The target is subunit IIA of the bacterial lactose-specific phosphotransferase system (PTS) transporter. Its site is a largely helical surface where charged side chains mix with histidines and hydrophobic residues. The binder is an 82-residue miniprotein. All structures and outcomes here are predictions, with no binding measurements behind them.

Target sequence: MEKYEQIAFQIISNVGMAKSTFMEAISKSKEGNYTDADNLLKEGNQYLIDGHKVHKDLIQEEAKGESIPMNLLLVHAEDQLMSSEIIKEMAKELIYIHKHYKNN

Starting binder: SLAEAYRLVGEAARIAVERYGRENPDDPDVDVDVLIEYADEVGSSTSPSPEARLRMRRALDLVFLLGDDELVDALREALRRQ

Predicted structure:
């Protein structure tokens, strides 16, 4: 397995867990389970941090002069990392809305 | 403009990396000097090339990892005004 494909899979795995966890947090807030929603938001954020940490190692290689090959799987992983930041922000807003605007 | 976006992202990445380095001086996994140079290279770019834009995106991801919420929000606001 090539090094950069392994890096890409690690990013994709962490991002996938983060996205799934953020979606579950939103679901809990719809049910009125705000404690569970907040805990899931924290858990999803840790997966996202772990994905970013793997990515930071790649950035440091490039900064040291290593040529990072154009690899479609790696580009996809980087796109997923960015999309997960967006999903996190949307989850935070949706949880806020369910806490403050929905009647029981 | 593209050049201003590069400058803003590079500056934010430098701030995030410098702060992280001060707060975590013994972290063996983060090479602060190398990442500062990376951030500065991004910030000085005027290139529309896909490679330059990819490096800007990578610098932005450093801001998400290493920056605090205040820095991230400030960068978003500055970029929105572009």
């Amino acid at each position: 397995m090539e090094k950069y494909e392994q890096i890409a899979f690690q990013i994709i795995s962490n991002v996938g867990m983060a996205k799934s966890t953020f979606m579950e947090a939103i679901s809990k807030s719809k049910e009125g389970n705000y404690t569970d929603a907040d805990n899931l938001l924290k858990e999803g954020n840790q997966y996202l941090i772990d994905g970013h940490k793997v990515h930071k190692d790649l950035i440091q290689e490039e900064a040291k002069g290593e040529s990072i090959p154009m690899n479609l799987l790696l580009v996809h992983a980087e796109d997923q990392l960015m999309s997960s930041e967006i999903i996190k922000e949307m989850a935070k807003e949706l949880i806020y809305i369910h806490k403050h605007y929905k009647n029981n | 403009s593209l050049a201003e976006a590069y400058r803003l992202v590079g500056e934010a990445a430098r701030i995030a990396v410098e702060r992280y380095g001060r707060e975590n001086p013994d972290d063996p996994d983060v090479d602060v000097d190398v990442l500062i140079e990376y951030a500065d290279e991004v910030g000085s770019s005027t290139s529309p090339s896909p490679e330059a834009r990819l490096r800007m995106r990578r610098a932005l991801d450093l801001v998400f990892l290493l920056g605090d919420d205040e820095l991230v929000d400030a960068l978003r606001e500055a970029l929105r005004r572009q």

Each variant is made from the parent, meaning the best design so far, and compared with it. Edits are always to the binder.

Binder L54, on helix 3, only grazes target M70 and E78. Would L54->R make the complex more or less stable?

Result: More stable, as predicted, and this variant becomes the parent. R54 rests against target M70, and its positive charge probably suits the acidic surface nearby.

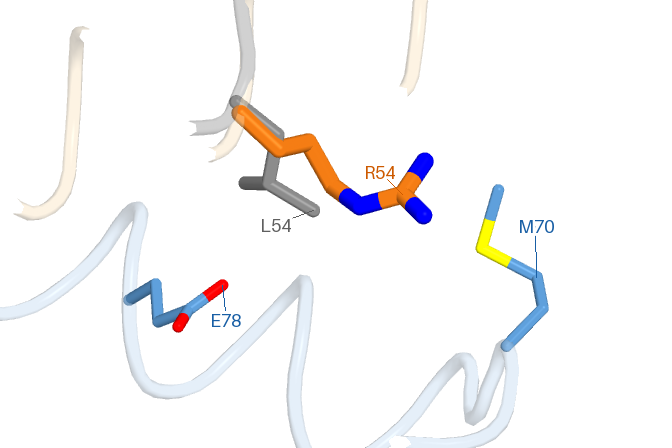
L54->R near target M70 and E78, with the old side chain gray, the new one orange and target residues blue. In every panel, a dashed line is a polar contact in that particular model; the text follows the consensus of the predictions, so the two can differ.

With R54 now against target M70, would R54->M count as an affinity-maturing edit?

Result: No, it erodes predicted affinity, so R54 stays. Methionine merely brushes target E78. Like leucine it is uncharged, which suggests that a long side chain is not enough here.

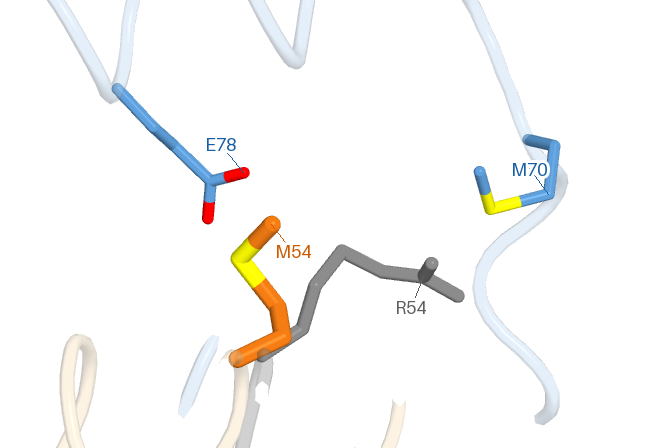
R54->M near target M70 and E78.

F64, on helix 3, lies against target H52, M82 and E85. Does F64->L leave binding unchanged?

Result: No, predicted binding drops sharply, and the parent stands. Leucine reaches the same residues, but binder D31 loses its salt bridge to target K64, and binder R57 leaves target M82. A broad aromatic ring may seat the helix better.

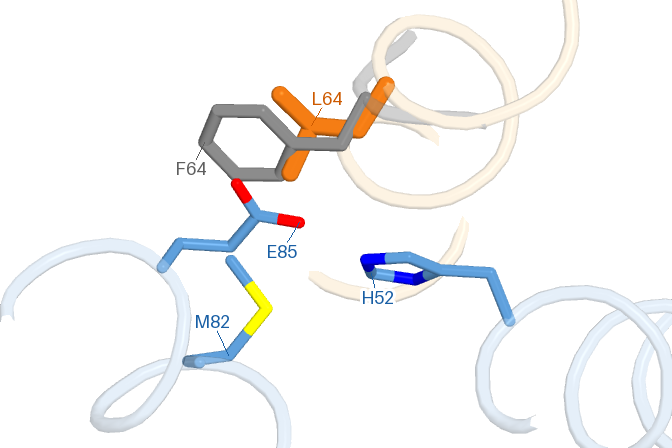
F64->L beside target H52, M82 and E85.

On helix 3, R54 touches target M70, R55 forms a salt bridge with target E62, and R57 pairs with target D79 while contacting E78 and M82. Is the binder improved by R54->H, R55->N and R57->G together?

Result: It appears not; predicted binding worsens greatly, and the edits are dropped. No reliable bound arrangement emerges. Lost positive charge and a helix-loosening glycine are plausible causes, but their effects cannot be separated.

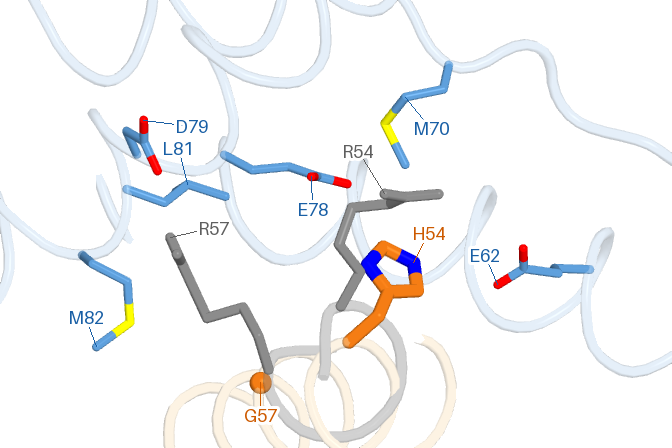
R57->G and R54->H, with target residues including E62, M70, E78, D79 and M82.

On helix 2, L35 touches target Q60, while Y38 covers target I59 and A63 and hydrogen-bonds to E62, the partner of binder R55. With L35->N, Y38->T and R55->K, would the complex be more or less stable?

Result: Far less stable in the prediction, so the parent stays. The binder's placement becomes uncertain. Smaller polar residues may strip helix 2 of its packing, though no single edit can be blamed.

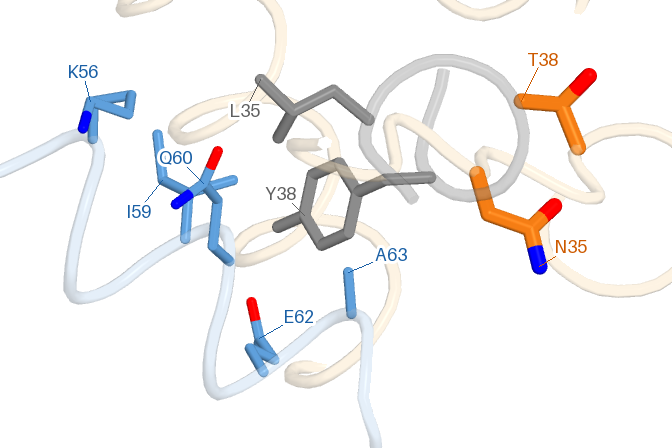
Y38->T and L35->N laid onto the parent's pose, near target K56, I59, Q60, E62 and A63.

V30, in a binder loop, leans on target K56. Would V30->E mature affinity?

Result: No, it severely erodes predicted affinity, and valine stays. Despite the nearby lysine, the variant finds no convincing way to dock. Perhaps the loop needs a compact nonpolar residue here.

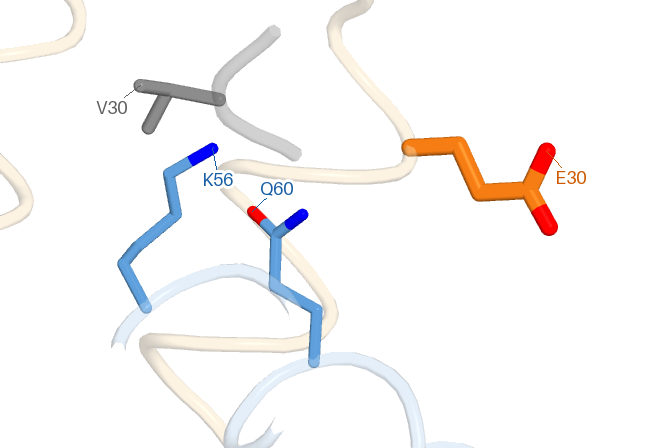
V30->E laid onto the parent's pose, near target K56 and Q60.

L66, on helix 3, has no lasting contact with the target. Does L66->F leave binding unchanged?

Result: No, predicted binding goes up, and F66 is carried forward. The ring reaches target K56, probably covering the hydrocarbon part of the lysine. Binder D31 also gains packing against target K64, and binder D61 a hydrogen bond to target H55.

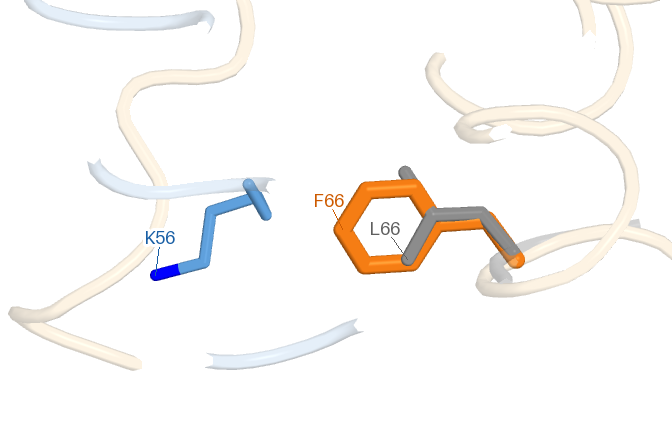
L66->F beside target K56.

Neighboring L65 nestles against target H52, K53 and K56. Is the binder improved by L65->M?

Result: It appears not; modelled binding worsens, and leucine stays. Methionine touches the same residues, so the contacts do not explain the loss. Its greater flexibility may be a cost.

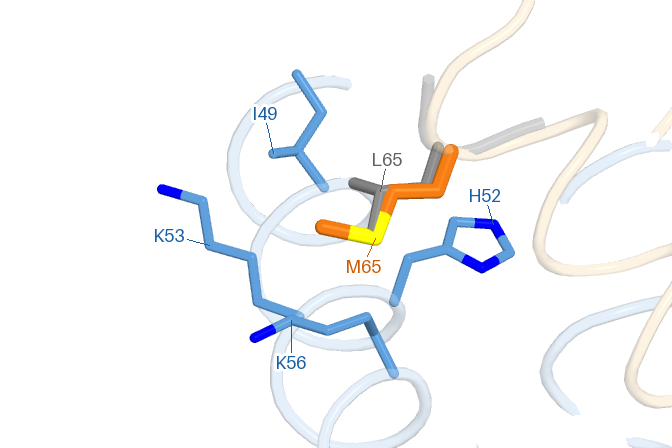
L65->M among target I49, H52, K53 and K56.

If L65->A replaced that same leucine against target H52, K53 and K56, would the complex be more or less stable?

Result: Much less stable, as computed, and the edit is dropped. Alanine reaches only target H52. Other binder residues pick up contacts, including F66 with target K53, but these apparently cannot replace leucine's bulk.

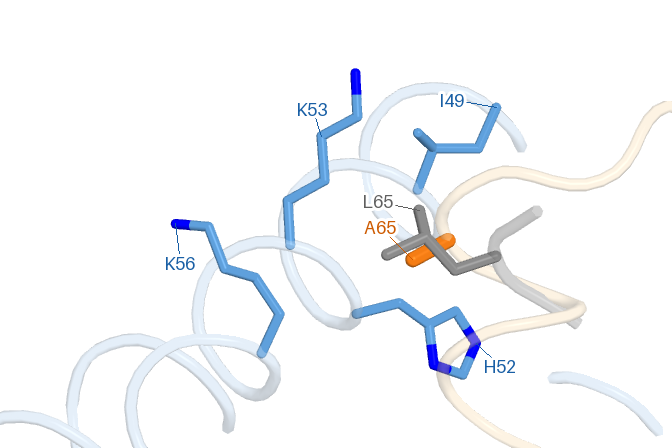
L65->A among target I49, H52, K53 and K56.

Binder loop residue D29 hydrogen-bonds through its backbone to target K56 and Q60. Would D29->L be an affinity-maturing edit?

Result: No, predicted affinity falls steeply, and D29 stays. The variant has no well-defined bound position. Leucine offers the same backbone groups, so aspartate may matter by shaping the loop that presents them.

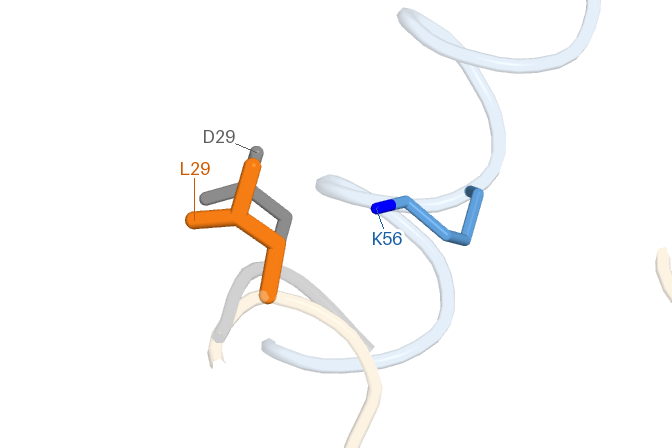
D29->L near target K56.

Y38 hydrogen-bonds to target E62. On helix 3, R58 forms salt bridges with target E62 and E78, and L60 touches target M82. Do Y38->F, R58->E and L60->M together leave binding unchanged?

Result: No, predicted binding goes far down, and none is kept. F38 loses target E62, M60 still touches target M82, and E58 puts a negative charge beside both of the arginine's former partners. Repulsion is a likely contributor, although this variant does not isolate it.

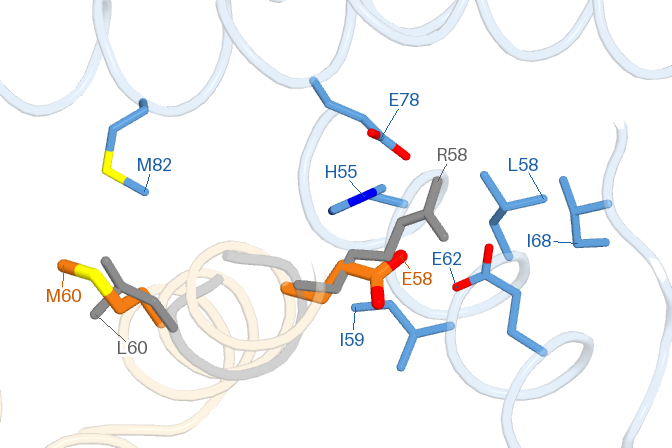
R58->E and L60->M, with target residues including H55, I59, E62, E78 and M82.

R57 pairs with target D79 and lies against M82. Is the binder improved by R57->Y?

Result: It appears not; predicted binding worsens, and the parent stands. Tyrosine holds no steady contact with the target, suggesting that a rigid ring fits here less well than a flexible polar chain.

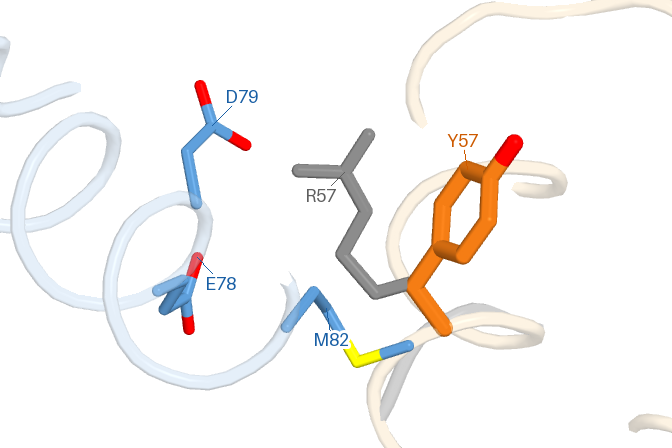
R57->Y near target E78, D79 and M82.

The ring of F64 meets target H52, M82 and E85. Would F64->Y make the complex more or less stable?

Result: More stable in the prediction, and Y64 joins the parent. It lies against target H52 and E85. Tyrosine keeps the ring that leucine lacks, and its hydroxyl may suit these polar neighbors, though no new hydrogen bond appears.

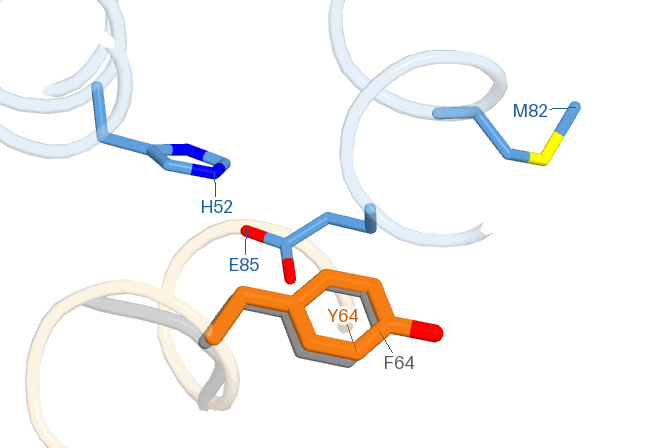
F64->Y beside target H52, M82 and E85.

In this parent, L60 makes no consistent target contact. Would L60->E mature affinity?

Result: Yes, predicted affinity rises, and E60 is kept. It only skims target M82, while binder L62 gains contact with target K56. These small changes do not clearly explain the gain.

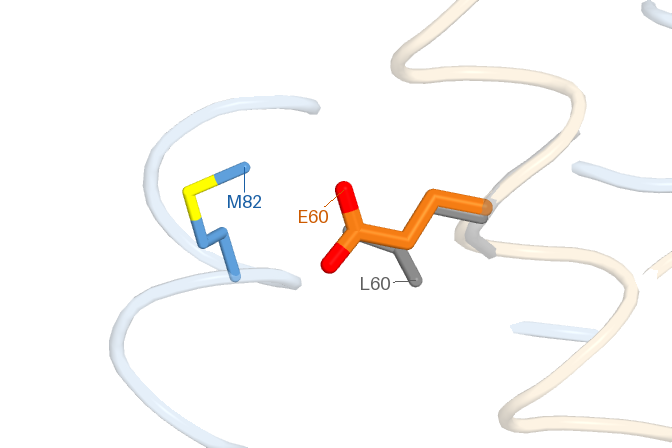
L60->E near target M82.

E41, on helix 2, also lacks a steady partner on the target. Does E41->A leave binding unchanged?

Result: Yes, predicted binding is about the same, so the parent keeps E41. A few contacts shift elsewhere, but alanine does not engage the target either, which probably explains the indifference.

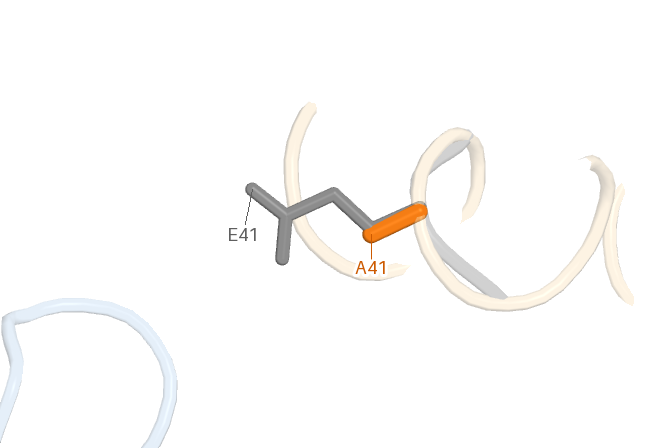
E41->A, with no target residue close enough to draw.

Binder loop residue S45 has no regular target contact. On helix 3, R57 meets target D79 and M82, and D61 lies against target H52 and H55. Is the binder improved by S45->M, R57->Q and D61->S together?

Result: It appears so; predicted binding strengthens, and all three carry forward. S61 hydrogen-bonds to both histidines. Q57 hydrogen-bonds to target D79 and touches E78 and M82, while binder E60 settles against target M82. M45 remains unengaged. The new hydrogen bonds may help, but the credit belongs to the set.

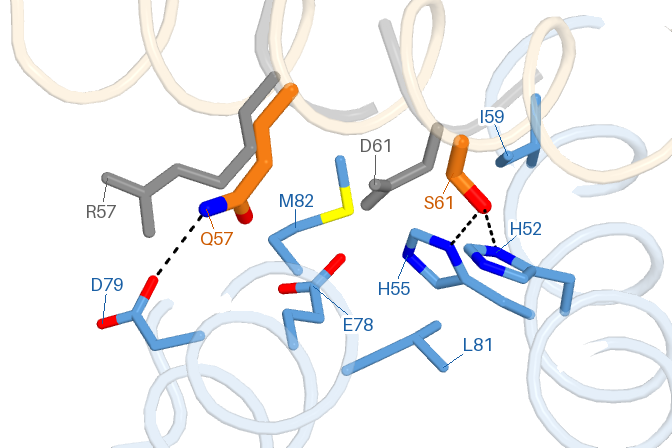
D61->S and R57->Q, with target residues including H52, H55, E78, D79 and M82.

R54 now rests on target V75 and forms a salt bridge with D79. Would R54->K make the complex more or less stable?

Result: About equally stable, as modelled, so R54 stays. Lysine pairs with target E78 and D79, supporting the idea that positive charge is what counts here.

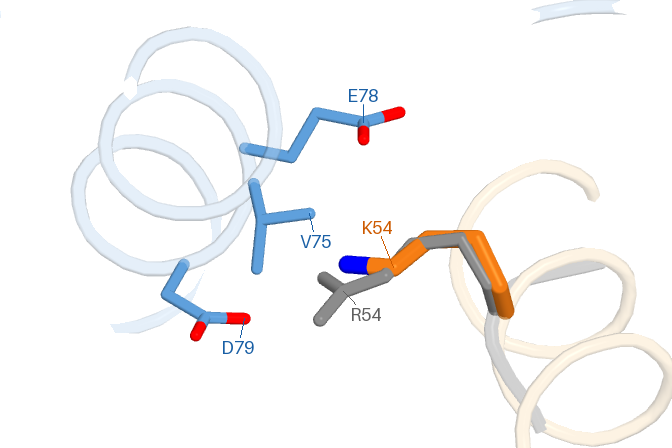
R54->K near target V75, E78 and D79.

The best design carries S45->M, L54->R, R57->Q, L60->E, D61->S, F64->Y and L66->F. It is predicted to bind far better than the start, with a confidently modelled interface.

Final binder: SLAEAYRLVGEAARIAVERYGRENPDDPDVDVDVLIEYADEVGSMTSPSPEARRRMQRAESLVYLFGDDELVDALREALRRQ

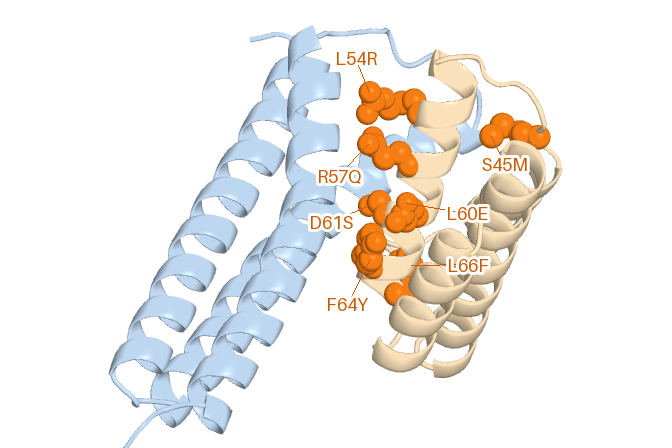
The final complex, with the target pale blue, the binder pale orange and side chains that differ from the start as orange spheres.

The predictions favor a binder whose helix 3 brings positive charge to target E62, E78 and D79: arginine or lysine at 54, alongside R55 and R58, which are edited only in combinations. Flexible, polar Q57 and small S61 do well as part of a set, hydrogen-bonding to target D79 and the histidines respectively. Glutamate is preferred to leucine at binder position 60, for unclear reasons.

Farther along that helix, the favored side chains are an aromatic ring at 64, preferably tyrosine, leucine at 65 and phenylalanine at 66, together covering target H52, K53, K56, M82 and E85. On helix 2, L35 and Y38 supply packing around target I59 and Q60, while binder D29 and D31 anchor the loop through backbone hydrogen bonds.

The predictions disfavor leucine at binder position 29, glutamate at 30, nonpolar residues at 54, tyrosine at 57, leucine at 64, and methionine or alanine at 65. They also caution against removing several arginines together or placing an acid at 58, facing target E62 and E78.